Side-chain replacements in a minibinder against a DUF4296 domain-containing protein

The starting design was a 70-residue minibinder modelled against a DUF4296 domain-containing protein from Bacteroidales. All structures and binding outcomes described here were computed, and none came from an assay.

Target sequence: MICGALAGECVIAKITVPGIDPEKLNEIIYELAELQYNALSRVNFDFPQSPKAFASAAEYNKARSAYFKAAYRKLKGEFNAHVEAIVKKMNEALPQAQKDANKAALKA

Starting binder sequence: MSEFLLIFLKEIHEYFVENPKRIEALLKERGLEGEVKFFKEFIKMPPEEAAKFLLDGLDPDFFAKFEKKQ

Structure prediction before any mutation:
Amino acid sequence: MICGALAGECVIAKITVPGIDPEKLNEIIYELAELQYNALSRVNFDFPQSPKAFASAAEYNKARSAYFKAAYRKLKGEFNAHVEAIVKKMNEALPQAQKDANKAALKA
Amino acid sequence: MSEFLLIFLKEIHEYFVENPKRIEALLKERGLEGEVKFFKEFIKMPPEEAAKFLLDGLDPDFFAKFEKKQ
Repeated sequence: MICGALAGECVIAKITVPGIDPEKLNEIIYELAELQYNALSRVNFDFPQSPKAFASAAEYNKARSAYFKAAYRKLKGEFNAHVEAIVKKMNEALPQAQKDANKAALKA
Repeated sequence: MSEFLLIFLKEIHEYFVENPKRIEALLKERGLEGEVKFFKEFIKMPPEEAAKFLLDGLDPDFFAKFEKKQ
């Protein structure tokens, strides 16, 4: 979903933006694939506490739900932070490529 | 190819399919008319065929770690 769309933008930029580093964009696409893979793999982790540690099934289920909610929030936050770093890398490359394209257009 | 990798590459293809006019306009603006012909064929490909094409273009050795069985 969002990883595929961002990877698609990387492919488009690699084709259409003059002077952009294609190996850098390939690296970004690989990072997006790895992040999506890790997020999907992490949906199968276990709650580290036994039901025996709780006074009731209701307390166990509440603690388990809170644990997974916090874990998914952390994973989403880490994912979003990495995506923001990737966009920053692209933006840092774009000003130089745009400057080079503008200079070429002025000489034509 | 693993179920994960296939889904990921199909999502890239879907993004192109959903944005055909914007991408074609960008290609023409950059003088990449040859790529316009390929782009039009690419968005018509079945998703699985397009995914294999993308994989070949993205260094299949790097994505080999996603070929592990689940």

The binder's first helix lay across two helical stretches of the target. Its F4 met target A33, Q36, Y37 and L40, and its F8 met target C3, A7, I29, L32 and A33. Further along, binder I12, Y15 and F16 covered the target from G4 to I12, with Y15 hydrogen-bonded to target E9. The second helix added a salt bridge from R22 to that glutamate and a hydrogen bond from R30 to the backbone of target T16. In the fifth helix, F63 and F66 together covered target Y30, A33, E34 and Y37.

Each trial made replacements in the current lead, the best binder so far, and was compared with it. Residues belong to the binder unless marked as the target's.

(1) I12->T was predicted to impair binding. Isoleucine had rested on target G4 and A7, whereas threonine reached only A7. Such small target residues leave room for a partner's hydrophobic side chain, and the shorter, more polar threonine probably filled it less well. The starting design remained the current lead.

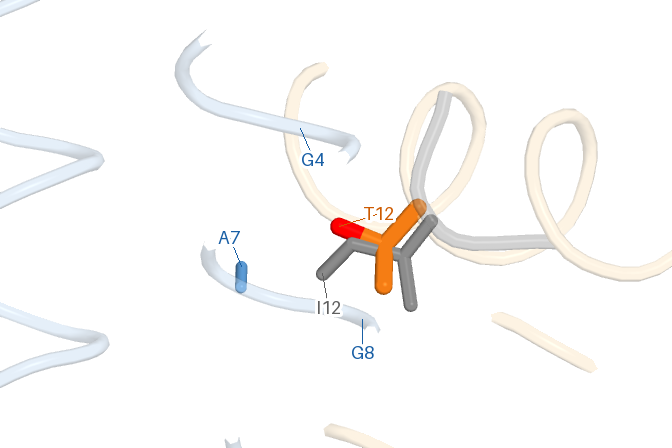
I12->T beside target G4, A7 and G8, with the old side chain gray, the new one orange and target residues blue. Dashes in these pictures mark polar contacts in a single prediction; only those that persist from model to model count as bonds in the text.

(2) F62->L was predicted to improve binding and became the current lead. The phenylalanine had only grazed target Y30, but leucine packed against it, although I12 lost its contact with target G4. A compact, branched side chain seemed to fit beside the tyrosine more easily than another ring.

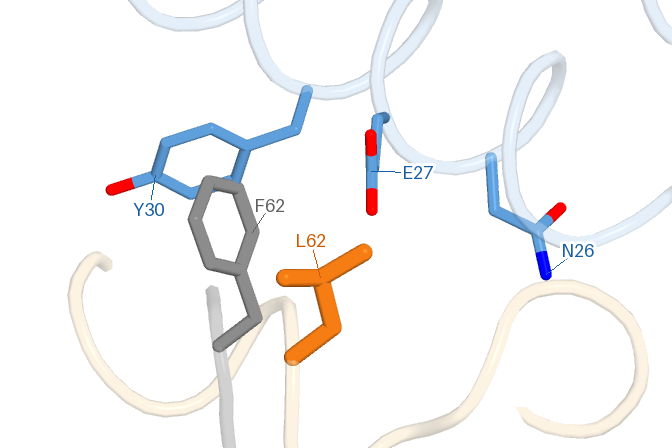
F62->L with target N26, E27 and Y30.

(3) The combination L62->F + F63->I + F66->M was predicted to impair binding. L62 had contacted target Y30, F63 target I29 and Y30, and F66 target Y30, A33, E34 and Y37. None of the new residues held a steady contact. Hydrophobic character alone was apparently insufficient here, though the three effects could not be separated.

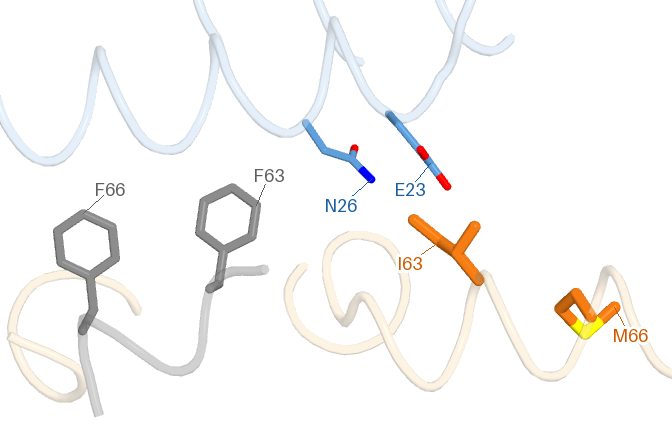
F66->M and F63->I with target E23 and N26, the old binder laid onto the new pose.

(4) Binding was predicted to be impaired by K69->L. Lysine had lain against target Y37, as its long aliphatic stem allows, while leucine found no lasting partner. F63 also lost target I29 and F66 lost target Y37, suggesting that the fifth helix sat less closely in this design.

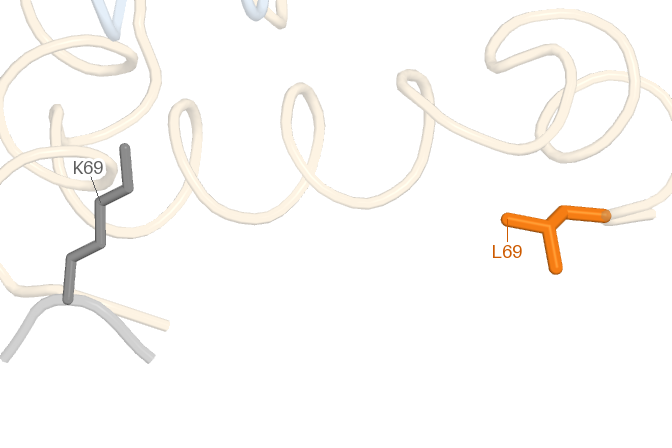
K69->L, with the old binder laid onto the new pose and no target residue close enough to draw.

(5) K69->W was likewise predicted to impair binding. Tryptophan settled against target E34 instead of Y37, and F63 and F66 lost the same contacts as before. The large ring evidently did not compensate. F8 also exchanged target I29 for G4 and Q36, a shift that had accompanied the previous two trials and so was not specific to this replacement.

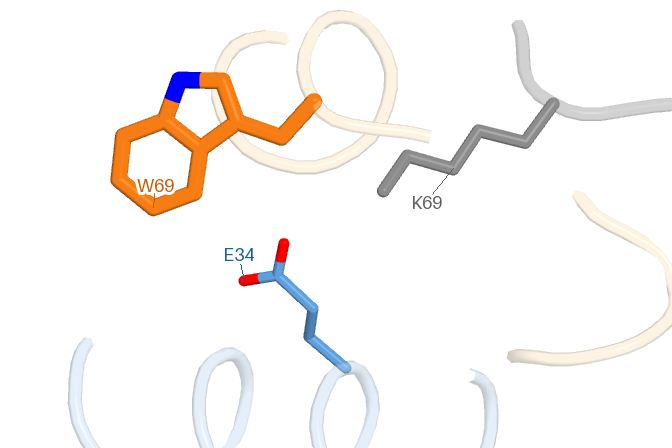
K69->W with target E34, the old binder laid onto the new pose.

(6) For F16->L + L62->Y, the prediction was impaired binding. F16 had spanned target G8, V11 and I12, and leucine no longer reached V11. Tyrosine at 62 made no steady contact with target Y30, echoing the poor fit of phenylalanine there. Either loss of nonpolar packing could have contributed.

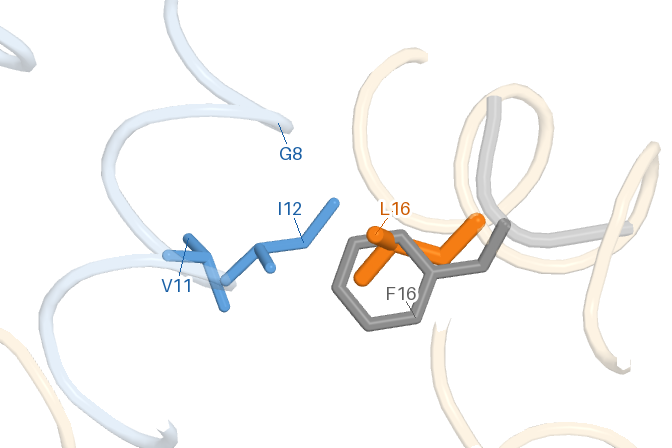
F16->L with target G8, V11 and I12.

(7) R22->K + R30->F + K65->I was predicted to impair binding severely. Beforehand, R22 had formed the salt bridge with target E9, while R30 only brushed target T16 and P18, and K65 target Y30. The variant could not be placed on the target with confidence, so its contacts offered no explanation. Lysine keeps arginine's charge but has less reach and fewer hydrogen-bond donors, making a disturbed salt bridge one untested possibility.

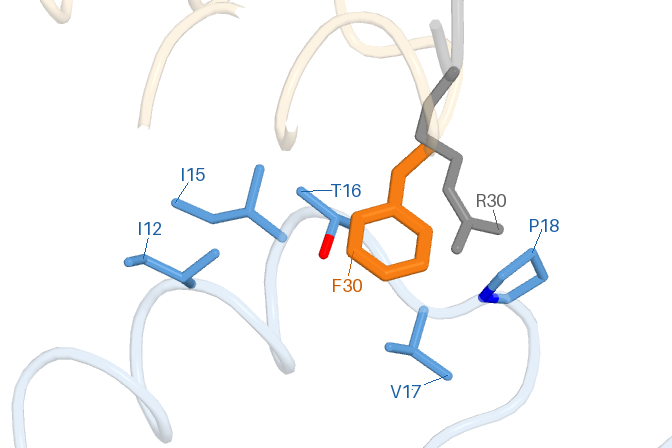
R30->F with target I12, I15, T16, V17 and P18, the variant laid onto the earlier design's pose.

(8) On its own, F16->T was predicted to impair binding greatly. Threonine retained none of the ring's packing on target G8, V11 and I12. Elsewhere, L32 left target I15 and the backbone of G57 lost a hydrogen bond to target K14. A small polar residue presumably left this hydrophobic patch uncovered and loosened its surroundings.

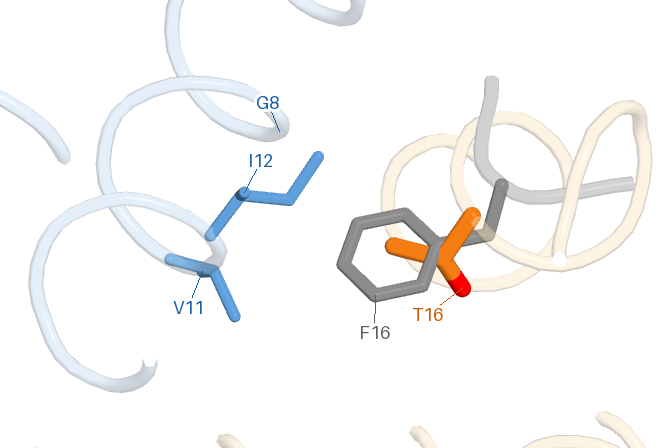
F16->T with target G8, V11 and I12.

(9) Together, R30->H + F63->Y + K69->E were predicted to impair binding. Histidine packed on target T16 more closely than arginine had, but position 63 lost target I29 and Y30, and position 69 lost target Y37. The tyrosine hydroxyl may have suited that nonpolar contact poorly, and the glutamate may have been repelled by target E34. Neither idea was tested separately.

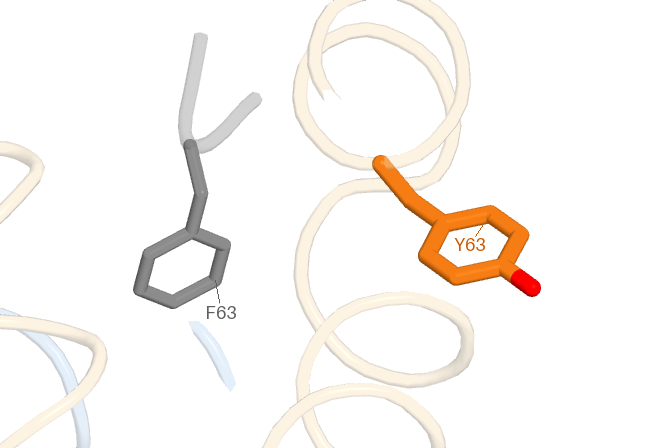
F63->Y, with the old binder laid onto the new pose and no target residue near enough to show.

(10) F63->Y + F66->M was also predicted to impair binding, leaving the design from trial 2 as the current lead. Both positions gave up their steady contacts with the target surface from I29 to Y37, and a new hydrogen bond from R30 to target Q98 did not make up the difference. As in trial 3, altering both phenylalanines appeared to disengage this part of the helix.

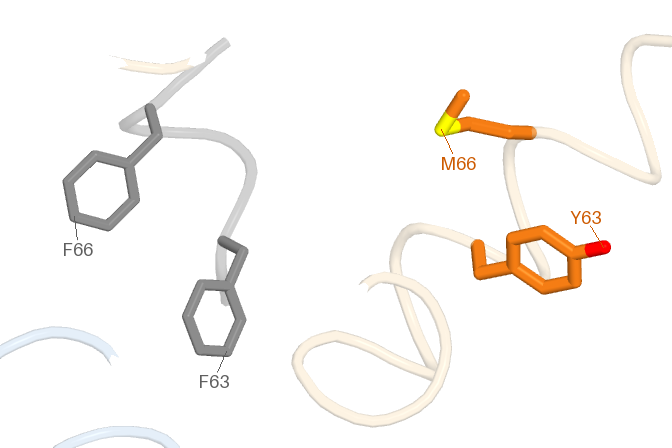
F66->M and F63->Y, with the old binder laid onto the new pose and no target residue within drawing distance.

(11) Y15->E + L32->V was predicted to impair binding substantially. Y15 had covered target A5, G8 and E9 and hydrogen-bonded to E9, whereas glutamate touched only A5. Valine at 32 kept target T16 but lost I15. Removing a ring and placing a negative charge near target E9 was a plausible cause, although the valine could have shared responsibility.

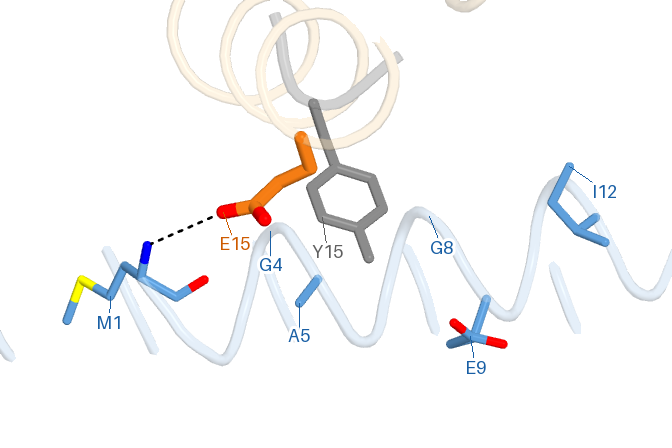
Y15->E with target M1, G4, A5, G8, E9 and I12.

(12) Y15->H + Q70->H was predicted to improve binding, and both replacements entered the current lead. Like tyrosine, H15 offered a flat ring and a hydrogen-bond donor, and it preserved the packing on target A5, G8 and E9 and the bond to E9. Q70 had lacked a steady partner, but H70 hydrogen-bonded to target E34 and packed on E34 and Y37. I12 also regained target G4, and K69 gained target E34. The extended interface at the binder's end may explain the gain, but neither histidine was tried alone.

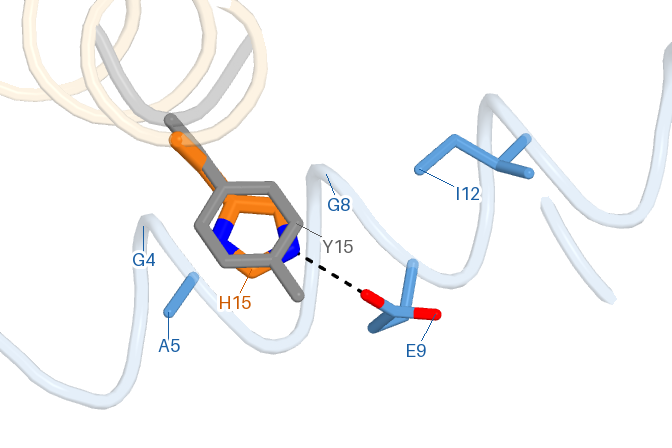
Y15->H with target G4, A5, G8, E9 and I12.

(13) L32->E + F66->Y was predicted to leave binding essentially unchanged, and the current lead was kept. Glutamate gave up leucine's contacts with target I15 and T16, although L27 now reached target I15. Tyrosine kept target Y30, A33 and E34 but lost Y37. Retention of a ring at 66 and the substitute contact from L27 may have limited the cost.

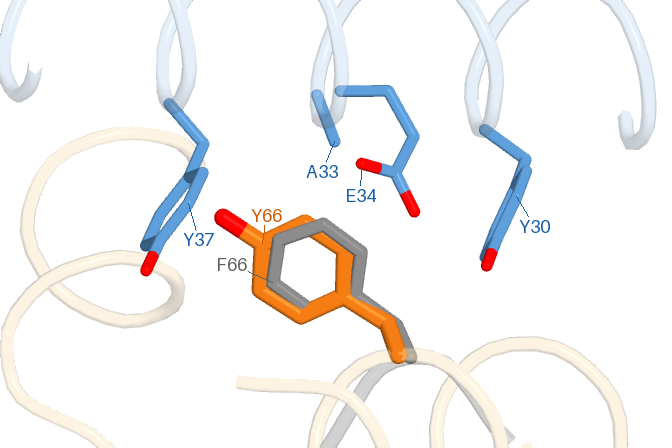
F66->Y with target Y30, A33, E34 and Y37.

(14) The prediction for E11->D + E67->S + K69->L was improved binding, and this design became the current lead. The shorter aspartate preserved the hydrogen bond to target Q36, and neither residue at 67 had a steady contact. Leucine at 69 surrendered packing and a salt bridge with target E34 and merely grazed target Y30. F8 gained target Q36, while F4 lost target Q36 and L40. These contacts did not explain the improvement. Since K69->L had been unfavorable in trial 4, its effect either depended on context or was outweighed here.

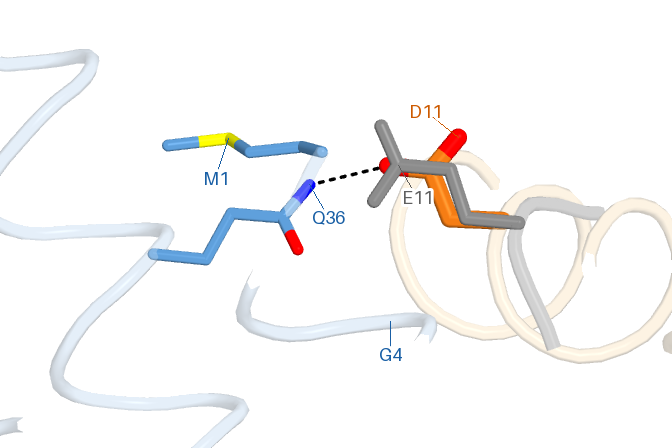
E11->D with target M1, G4 and Q36.

(15) F16->M was predicted to impair binding sharply. Methionine retained target V11 but lost G8 and I12, and L32 lost target T16. Although hydrophobic and long, the flexible chain apparently could not cover the patch as a broad ring did, consistent with the reduced contacts of leucine and threonine at this position.

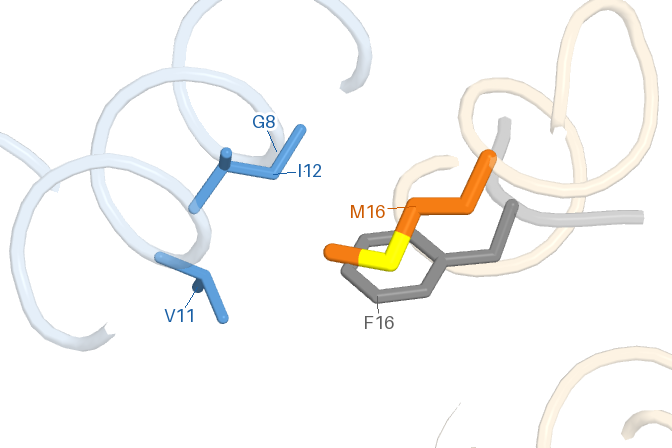
F16->M with target G8, V11 and I12.

(16) With F8->V + I12->W, binding was predicted to be heavily impaired. F8 had bridged the two target stretches through C3, A7, I29, L32, A33 and Q36, and I12 had covered target G4 and A7. No reliable arrangement of the complex emerged. Valine may have left a cavity and tryptophan may have crowded the target helix, but neither could be confirmed.

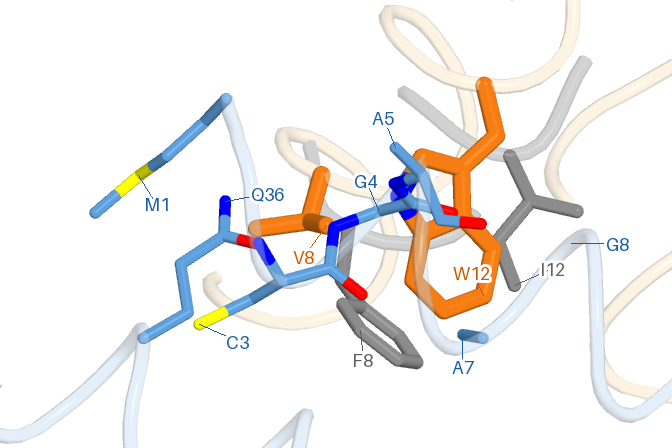
I12->W and F8->V with target M1, C3, G4, A5, A7, G8 and Q36, the variant laid onto the earlier design's pose.

The best design overall was that of trial 14, carrying E11->D + Y15->H + F62->L + E67->S + K69->L + Q70->H. It was predicted to bind far better than the starting design, with a confidently modelled interface.

Final binder sequence: MSEFLLIFLKDIHEHFVENPKRIEALLKERGLEGEVKFFKEFIKMPPEEAAKFLLDGLDPDLFAKFSKLH

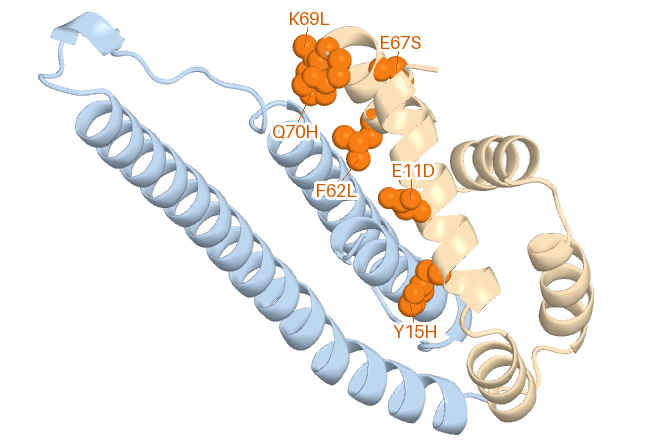
The whole final complex, with the target pale blue, the binder pale orange and side chains that differ from the start shown as orange spheres.

For this target, the predictions favored a hydrophobic face on the first helix. Phenylalanine at 16, over target G8, V11 and I12, had the clearest support, and isoleucine suited position 12 against target G4 and A7. F8 bridged both target stretches, although it was never replaced alone. At the polar margins, the favored designs had a hydrogen-bonding ring at 15 and arginine at 22 facing target E9, and the best had aspartate at 11 bonded to target Q36.

Along the target surface from I29 to Y37, the predictions favored leucine at 62, phenylalanine at 63, an aromatic ring at 66 and histidine at 70, although only the leucine was tested in isolation. Position 69 showed no consistent preference. The predictions argued against non-aromatic residues at 16, threonine at 12 and rings at 62 and, less certainly, against an acid at 15 or replacing both fifth-helix phenylalanines at 63 and 66 at once.